# Fitting a nanobody to a barstar-domain protein

A site that sets acidic loops beside a largely nonpolar helical surface poses two chemical problems at once. A binder has to cover the exposed hydrocarbon while leaving each carboxylate either water or a polar partner. The target here, a barstar (barnase inhibitor) domain-containing protein from Actinomycetes, presented such a site to a 124-residue nanobody.

Target sequence: MPFPRPPIRSELPWLTSGPLWRIHVDGQEELDAFLHRWDYERVILEGSRMTTRASAHAHLHEVFDLAAWAGPNWDAFNDAFGHWVTQHDGIRLAVIWRDLDIAAAAAPASTAEMVWGLLECKVGDMPTLNPRNTAEITMDLFVVGDGDDFDRPT

Starting nanobody: QVQLQESGGGLVQAGGSLRLSCTTSGFTDDSAFVSWFRQAPGEEREFVGEIRYSGDRARYADSVKGRFTISRDNAKNTFYLQMNSLKTEDTAVYYCARRPASFWELFNPSANPWGQGTQVTVSS

The predicted pose of the binder on its target:
């Protein structure tokens, strides 16, 4: 049985930036309230802990409580995350990246790789055509920041 | 061309104070930030704090909140990191850098120049 897709745009009409939602810090309370109403499981990525490629992968594995033996690389993450998804079928997942600006300032290439890698995970779990009873999870990505190109409430 | 240069590092006893300077040039009055990072030997570079170039919107890492303060001088080309109640774990090379506020500029390496760094050593 499918679960309903949360109506992000209608409940948070000030968001226009998807599929990578760029949330201004002023919008965090409304985002938190929306995520609570729709029963999202929340995972927080702390950009201040992601200042190298190795530490970024270590932090990613940590927040998902993945096996400690997994190496700090995408192959290891994809393997472990695939298993994680089978244990969490049917949930709504919000990945909230705080302080991405710090990570990007310290390690721009590594941070860009992380953004692209997480976006690919989101696409990979979308049901392009899943014959329904095999929907895995709904995954939404949010980046919190304070720049002019981040969405904010009016 | 944006340039940043740190100065003011030195040796100080635990509990003491030190003020670092970051002299900037080439900022064109955008909404970018002057950010401070530090790196101890064998450790990763750690965010310390930042302030918008216009002098507002300061924020700090939890490890230094209440002890460190960032300010801008009246000439608007020098930023200070005032470090109080220093601890031995504050020993590091301190860097100042430009951080763009725009999301897409975050990933442009030429938008993120770094200074050369200044050594701070806190003895017990």
């Amino acid at each position: 049985m499918p679960f309903p897709r949360p109506p992000i745009r209608s409940e948070l009409p000030w968001l226009t930036s998807g599929p990578l939602w760029r949330i201004h810090v002023d919008g965090q309370e409304e985002l938190d309230a929306f995520l609570h109403r729709w029963d999202y499981e929340r995972v927080i990525l702390e950009g201040s802990r992601m200042t190298t490629r190795a530490s970024a992968h270590a932090h990613l594995h940590e927040v998902f409580d993945l096996a400690a033996w997994a190496g700090p690389n995408w192959d290891a993450f994809n393997d472990a995350f695939g298993h994680w998804v089978t244990q969490h079928d049917g949930i709504r997942l919000a990945v909230i990246w705080r302080d991405l600006d710090i990570a990007a300032a310290a390690a721009p290439a590594s941070t860009a790789e992380m953004v692209w890698g997480l976006l690919e995970c989101k696409v990979g779990d979308m049901p392009t055509l899943n014959p329904r009873n095999t929907a895995e999870i709904t995954m939404d990505l949010f980046v919190v920041g304070d720049g002019d190109d981040f969405d904010r409430p009016t | 061309q944006v340039q940043l240069q740190e100065s003011g590092g030195g040796l100080v006893q635990a509990g003491g104070s030190l003020r670092l300077s970051c002299t900037t040039s080439g900022f064109t009055d955008d909404s970018a930030f002057v950010s401070w990072f530090r790196q101890a030997p064998g450790e990763e570079r750690e965010f310390v704090g930042e302030i918008r170039y216009s002098g507002d919107r300061a924020r700090y890492a939890d490890s230094v909140k209440g002890r460190f303060t960032i300010s801008r001088d009246n000439a608007k080309n020098t930023f200070y990191l005032q470090m109080n109640s220093l601890k031995t774990e504050d020993t590091a090379v301190y860097y100042c850098a430009r951080r763009p506020a725009s999301f897409w500029e975050l990933f442009n390496p030429s938008a993120n120049p770094w200074g050369q760094g200044t050594q701070v050593t806190v003895s017990s």

All structures and binding outcomes below were computed, and none was measured. Residues are numbered sequentially along each chain, not by an antibody scheme. Because the numbers overlap, target residues are always labelled as such.

In the starting model, R57 and R59 of the binder's second binding loop (CDR2) and R99 of its third (CDR3) formed salt bridges with target aspartates. F103, L106 and F107 lay against the region around target L100 and A104. A script chose the swaps, and each candidate was built from and compared with the template, meaning the best design up to that point.

## 1. R59→E + R99→Q + F103→L

What R59→E + R99→Q + F103→L did, basically, was reduce predicted binding. In the template, R59 paired with target D99 and D101, R99 also paired with target D101, and F103 nestled among target L20, R22, L100, V143 and F150. The candidate could not be placed reliably. Reversing a charge beside aspartates and removing an aromatic ring were both plausible costs, but no single swap could be blamed.

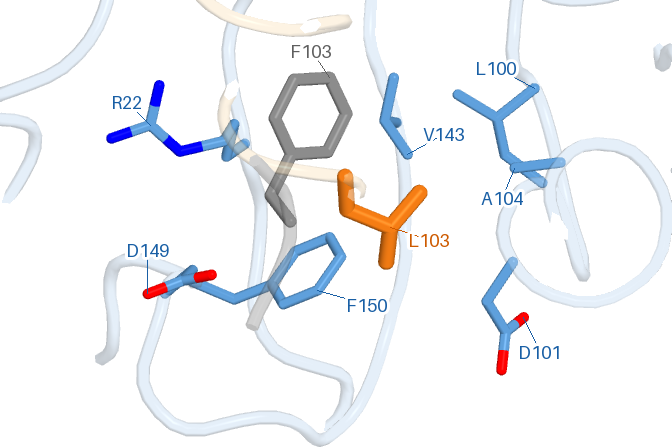
F103→L is shown near target R22, L100 and F150, with the old side chain gray, the new one orange and target residues blue. Dashes in these pictures mark polar contacts in a single prediction; the text goes by what most predictions agree on, which may be fewer bonds.

## 2. R57→Y + R99→N + F103→Y

Introducing R57→Y + R99→N + F103→Y was predicted to lower binding. The swaps removed the positive partners that these positions had offered target D146 and D101, and added a hydroxyl to a ring in mostly nonpolar surroundings. With no trustworthy model of the complex, their separate effects stayed unknown.

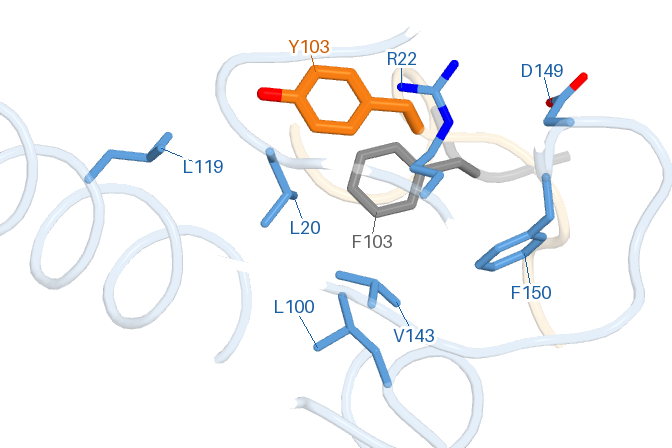
F103→Y is shown among target L20, R22, L100 and F150.

## 3. R99→N + L106→I + N112→W

Modeling suggested that, upon R99→N + L106→I + N112→W, the binder gained affinity. N99 replaced the salt bridge to target D101 with a hydrogen bond. I106 kept leucine's contacts with target D101 and A104 and also reached target L100. W112 rested on target A105, where asparagine had made no lasting contact.

Elsewhere, P109 met target P108, while F37 left target I102 and hydrogen bonds to target T51 and D149 disappeared. Broader nonpolar coverage may have outweighed those losses, although the credit belonged to the set. This candidate became the template.

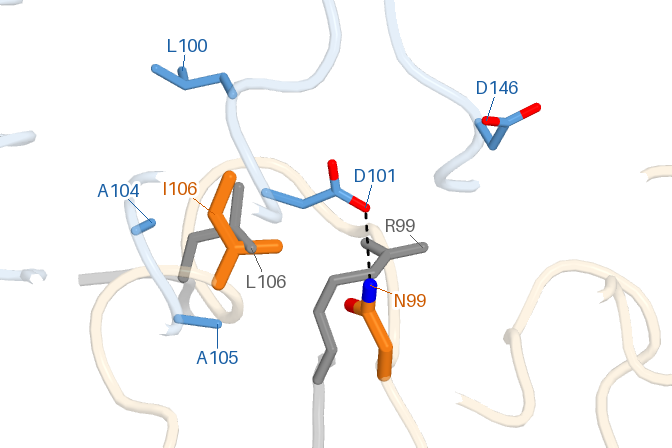
L106→I and R99→N are shown with target L100, D101 and A104.

## 4. F103→S

In silico, F103→S lowered affinity sharply. Phenylalanine had filled the space between target L20, R22, L100 and F150, and the serine variant found no convincing placement. Serine could in principle keep the backbone hydrogen bond to target D149, so this lone swap suggested that the ring itself was an anchor.

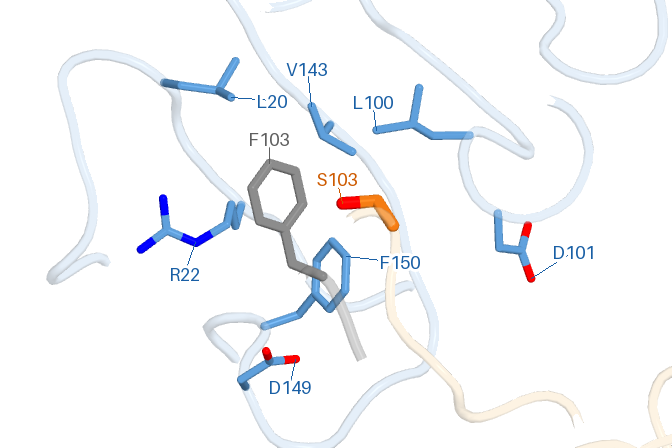
F103→S is overlaid on the template's pose beside target L20, R22, L100 and F150.

## 5. E50→T + R57→K + F103→L

The E50→T + R57→K + F103→L candidate was, by prediction, a much weaker binder than the template. Threonine removed a negative charge near target D101, and lysine kept a positive one where R57 had met target D146. No dependable structure emerged. The loss of the F103 ring was a reasonable suspect, though it was not isolated here.

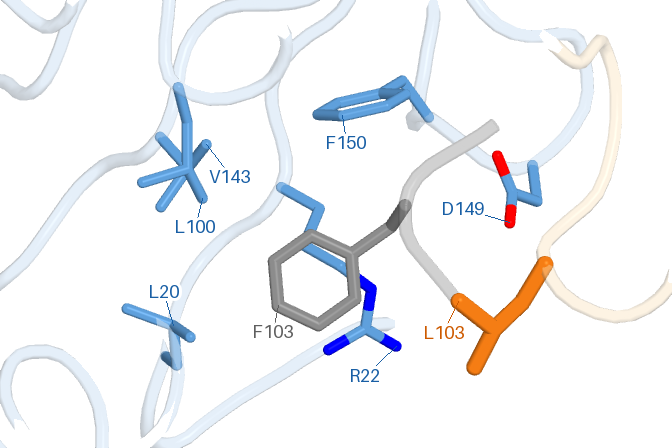
F103→L is overlaid on the template's pose near target L20, R22, L100 and F150.

## 6. S102→D

S102→D appeared beneficial to computed binding. Serine had only grazed target G147, D149 and F150. Aspartate hydrogen-bonded to the backbone of target D148 and lay against target D149, despite sharing their charge. A well-placed backbone bond apparently outweighed the repulsion, which charge alone would not have suggested. D102 was carried into the new template.

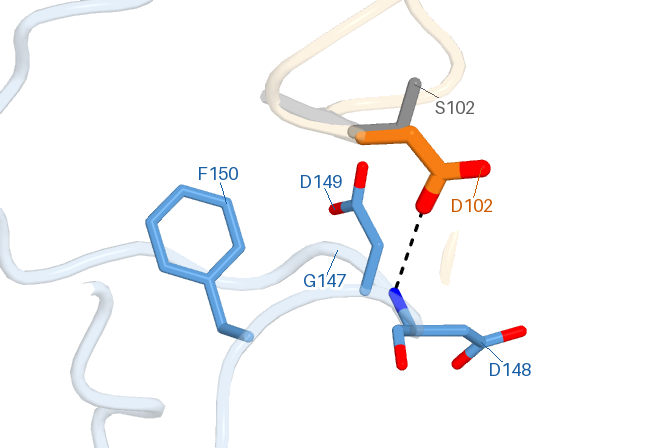
S102→D is shown beside target G147, D148, D149 and F150.

## 7. R57→N + N99→Q + D102→Y

What R57→N + N99→Q + D102→Y did was cut predicted binding steeply. N57 lost the salt bridge to target D146, and Y102 still touched target D149 but gave up the backbone bond to target D148. Q99 bonded to the backbone of target D146 and G147 instead of to target D101. Salt bridges from R52 to target D146 and from R59 to target D101 also vanished, suggesting a wider disturbance of the polar network.

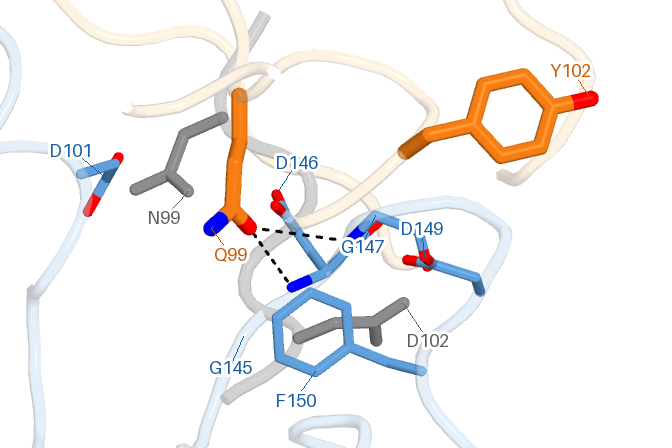
D102→Y and N99→Q are shown near target D101, D146, G147 and D149, with the template laid onto the candidate's pose.

## 8. F33→Y

Introducing F33→Y lowered modeled binding. This CDR1 ring stayed against target D146 and even gained a hydrogen bond to it. However, R59 and A101 lost their contacts with that aspartate, and A101 lost its backbone bond to target G147. The hydroxyl may have displaced interactions worth more than the one it added.

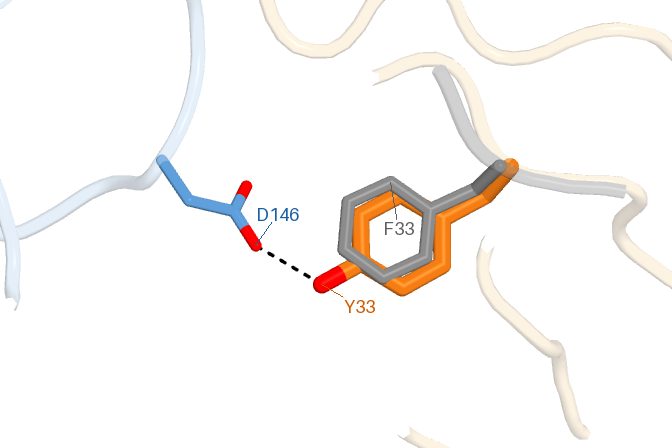
F33→Y is shown beside target D146.

## 9. D102→S + I106→L + A111→G

Modeling suggested that, upon D102→S + I106→L + A111→G, the binder lost much of its affinity. The two reversions removed side chains that had reached target D148 and L100. A111 had no stable partner, but glycine there could have loosened CDR3. The complex was too uncertain to confirm either explanation.

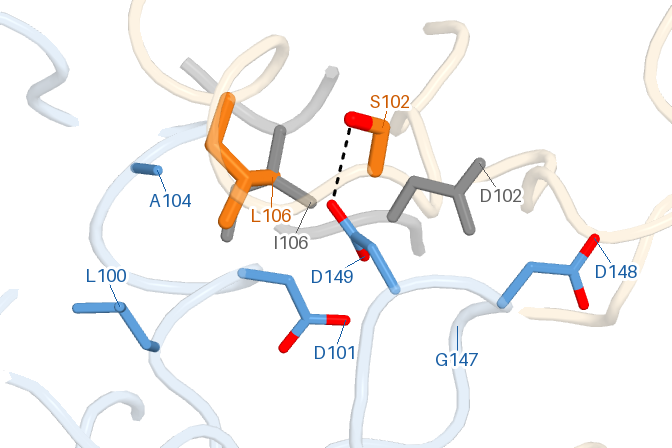
I106→L and D102→S are shown with target L100, A104, D148 and D149.

## 10. E50→K + R59→N + P109→L

In silico, E50→K + R59→N + P109→L greatly lowered affinity. Lysine might have suited nearby target D101, but asparagine could not reproduce the salt bridges from R59 to target D99, D101 and D146. Leucine also replaced a rigid proline seated on target A105 and P108. No reliable arrangement was found to separate these effects.

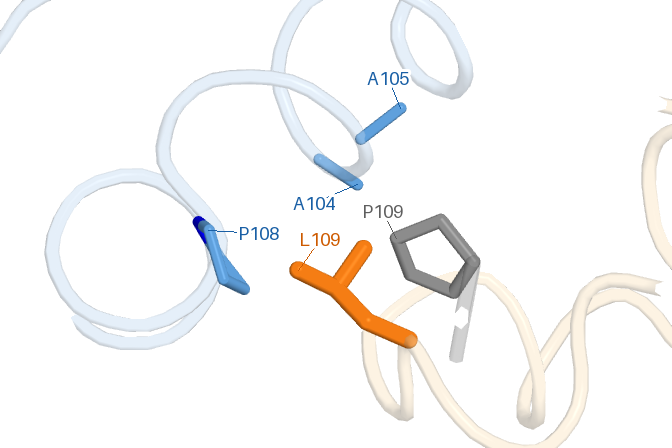
P109→L is shown with target A104, A105 and P108.

## 11. P100→V

Built from the template, the P100→V candidate was predicted to be by far the weaker binder. Proline had merely brushed target G147, and the variant had no credible docking, so contacts did not explain the result. Proline restricts the backbone and may have held CDR3 in a useful shape.

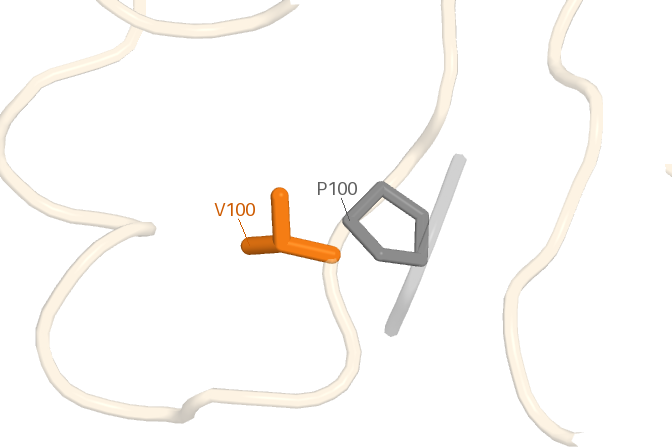
P100→V is shown with no target residue close enough to draw.

## 12. N99→Y

N99→Y appeared strongly detrimental to predicted binding. The hydrogen bond to target D101 was gone, and the nanobody sat differently, with tyrosine against target P108 and A109. The ring was probably too bulky for the original arrangement.

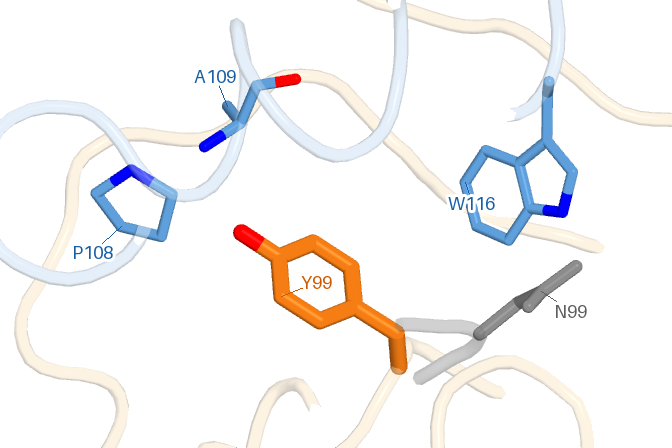
N99→Y is shown near target P108, A109 and W116, with the template laid onto the candidate's pose.

## 13. F107→Y

What F107→Y did was reduce computed binding severely. Tyrosine kept the contacts with target T111, A112 and V115 but lost target L100 and A104, and added packing between N99 and target D101 did not compensate. Burying a hydroxyl without a partner is costly, which may explain why the ring fitted this nonpolar patch less fully.

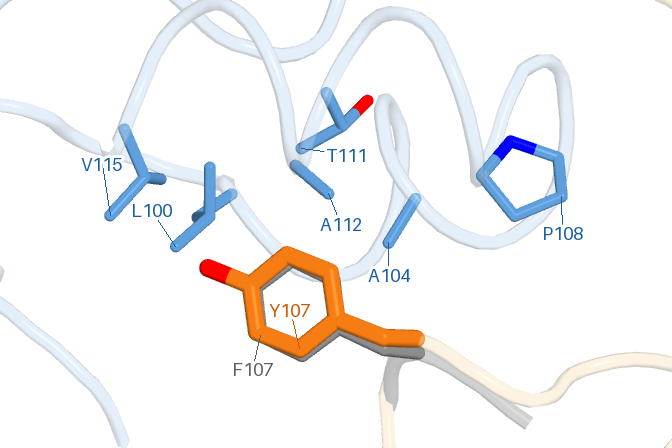
F107→Y is shown among target L100, A104, T111, A112 and V115.

## 14. F103→Y + I106→T + F107→L

Introducing F103→Y + I106→T + F107→L was predicted to lower binding drastically. All three template residues touched target L100, and the swaps made that cluster more polar in two places and smaller in two. No secure placement resulted, consistent with damage to the interface's hydrophobic core.

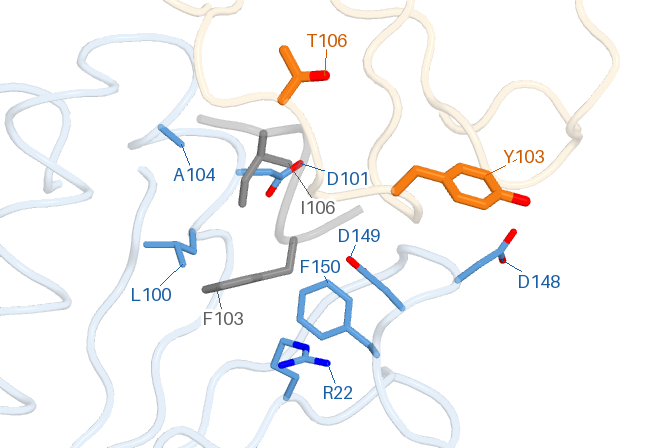
F103→Y and I106→T are overlaid on the template's pose near target R22, L100, A104 and F150.

## 15. A101→Y + I106→W + W112→L

Modeling suggested that, upon A101→Y + I106→W + W112→L, affinity fell a long way. A101 had sat against target D146, I106 against target L100, D101 and A104, and W112 against target A105. The new rings may have crowded the interface while leucine covered less of its edge, but the model was too uncertain to tell.

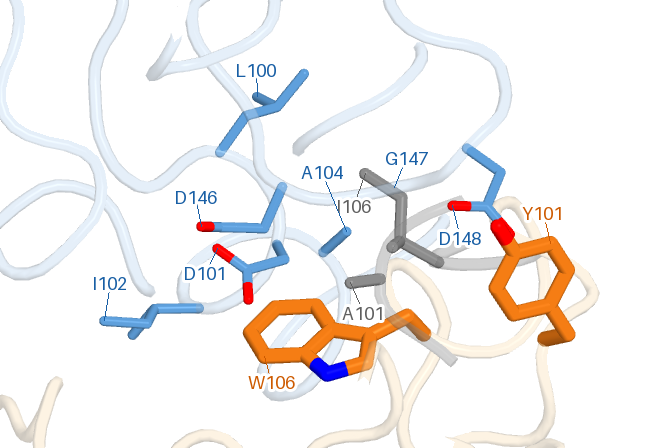
I106→W and A101→Y are overlaid on the template's pose near target L100, D101, A104 and D146.

## 16. S31→N + A101→Q + W104→G

In silico, S31→N + A101→Q + W104→G raised affinity. N31 in CDR1 turned a glancing contact with target D148 into a hydrogen bond. Q101 stayed against target D146 and bonded to target D101, although the backbone bond to target G147 was gone. G104 kept the backbone bond to target D149, suggesting that the tryptophan ring had been dispensable.

R59 lost its salt bridge to target D146. The amides plausibly made up for the losses by donating hydrogen bonds to the acidic surface, though neither was tested alone. All three swaps entered the template.

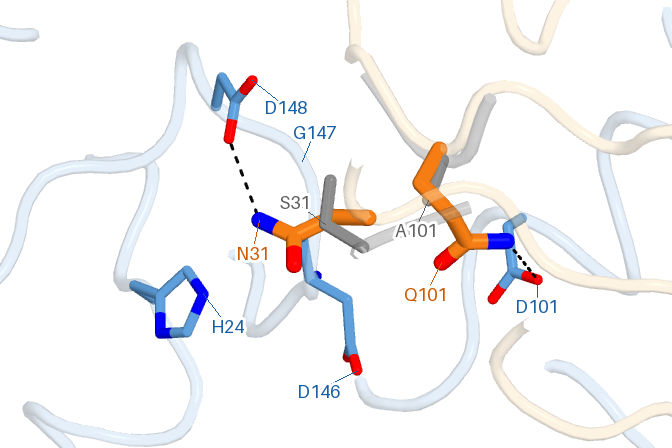
A101→Q and S31→N are shown with target D101, D146 and D148.

## 17. N99→R + Q101→A + D102→S

The N99→R + Q101→A + D102→S candidate was computed to be much weaker than its template. Each swap restored a starting residue. R99 regained its salt bridge to target D101, but A101 and S102 only skimmed the acidic loop. N31 also lost target D148, and I106 lost target L100. The salt bridge seemed a poor exchange for the hydrogen bonds and packing given up.

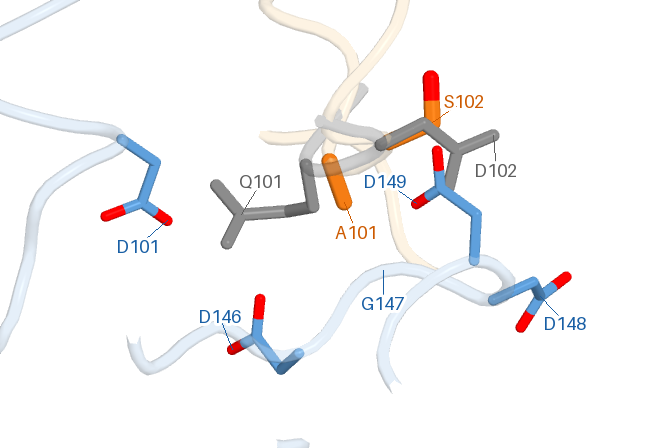
D102→S and Q101→A are shown with target D101, D146, D148 and D149.

## 18. F33→K + I106→Y + P109→Y

F33→K + I106→Y + P109→Y appeared detrimental to modeled binding. K33 formed salt bridges with target D101 and D146, Y106 reached target F150, and Y109 bonded to the backbone of target A109. Yet the nanobody shifted, breaking the links from N31 to target D148 and from R57 to target D146. The local gains may have come at the expense of the overall fit, and the template was kept.

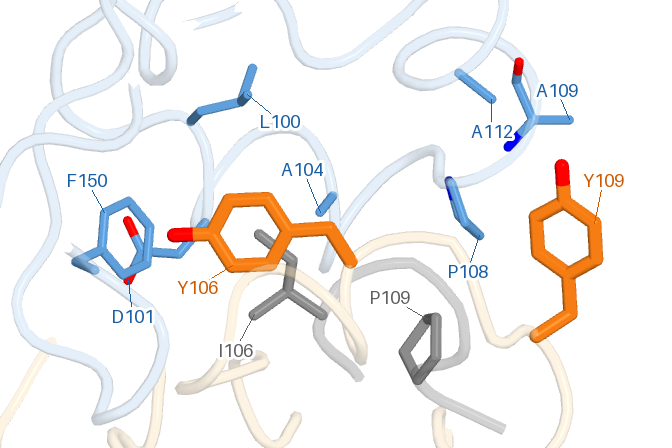
I106→Y and P109→Y are shown with target L100, P108, A109 and F150.

## What this target wants from a binder

Candidate 16 was the best design overall, with a confidently modeled interface and far better predicted binding than the start. It carried S31→N + R99→N + A101→Q + S102→D + W104→G + L106→I + N112→W.

Final nanobody: QVQLQESGGGLVQAGGSLRLSCTTSGFTDDNAFVSWFRQAPGEEREFVGEIRYSGDRARYADSVKGRFTISRDNAKNTFYLQMNSLKTEDTAVYYCARNPQDFGEIFNPSAWPWGQGTQVTVSS

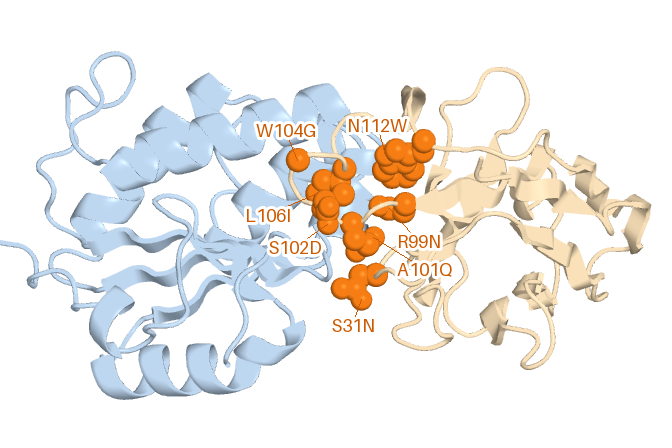
The final complex is shown with the target pale blue, the binder pale orange and side chains that differ from the start as orange spheres.

The predictions favored a nonpolar core of F103, I106 and F107 around target L100, bordered by P109 and W112 near target A105. Single swaps gave the clearest support for the two phenylalanines.

Against the acidic surface, they favored CDR2 arginines, including R57 and R59, alongside neutral amides at binder positions 31, 99 and 101, although most of that evidence came from combined swaps. Aspartate at binder position 102 helped on its own, apparently by reaching the target backbone, and P100 probably supported the loop's shape.

The predictions argued against shrinking F103, adding hydroxyls to F33 or F107, replacing P100 with valine, or putting a bulky ring at binder position 99. New salt bridges and hydrogen bonds were no guarantee of better predicted binding, and had to be weighed against the contacts they displaced.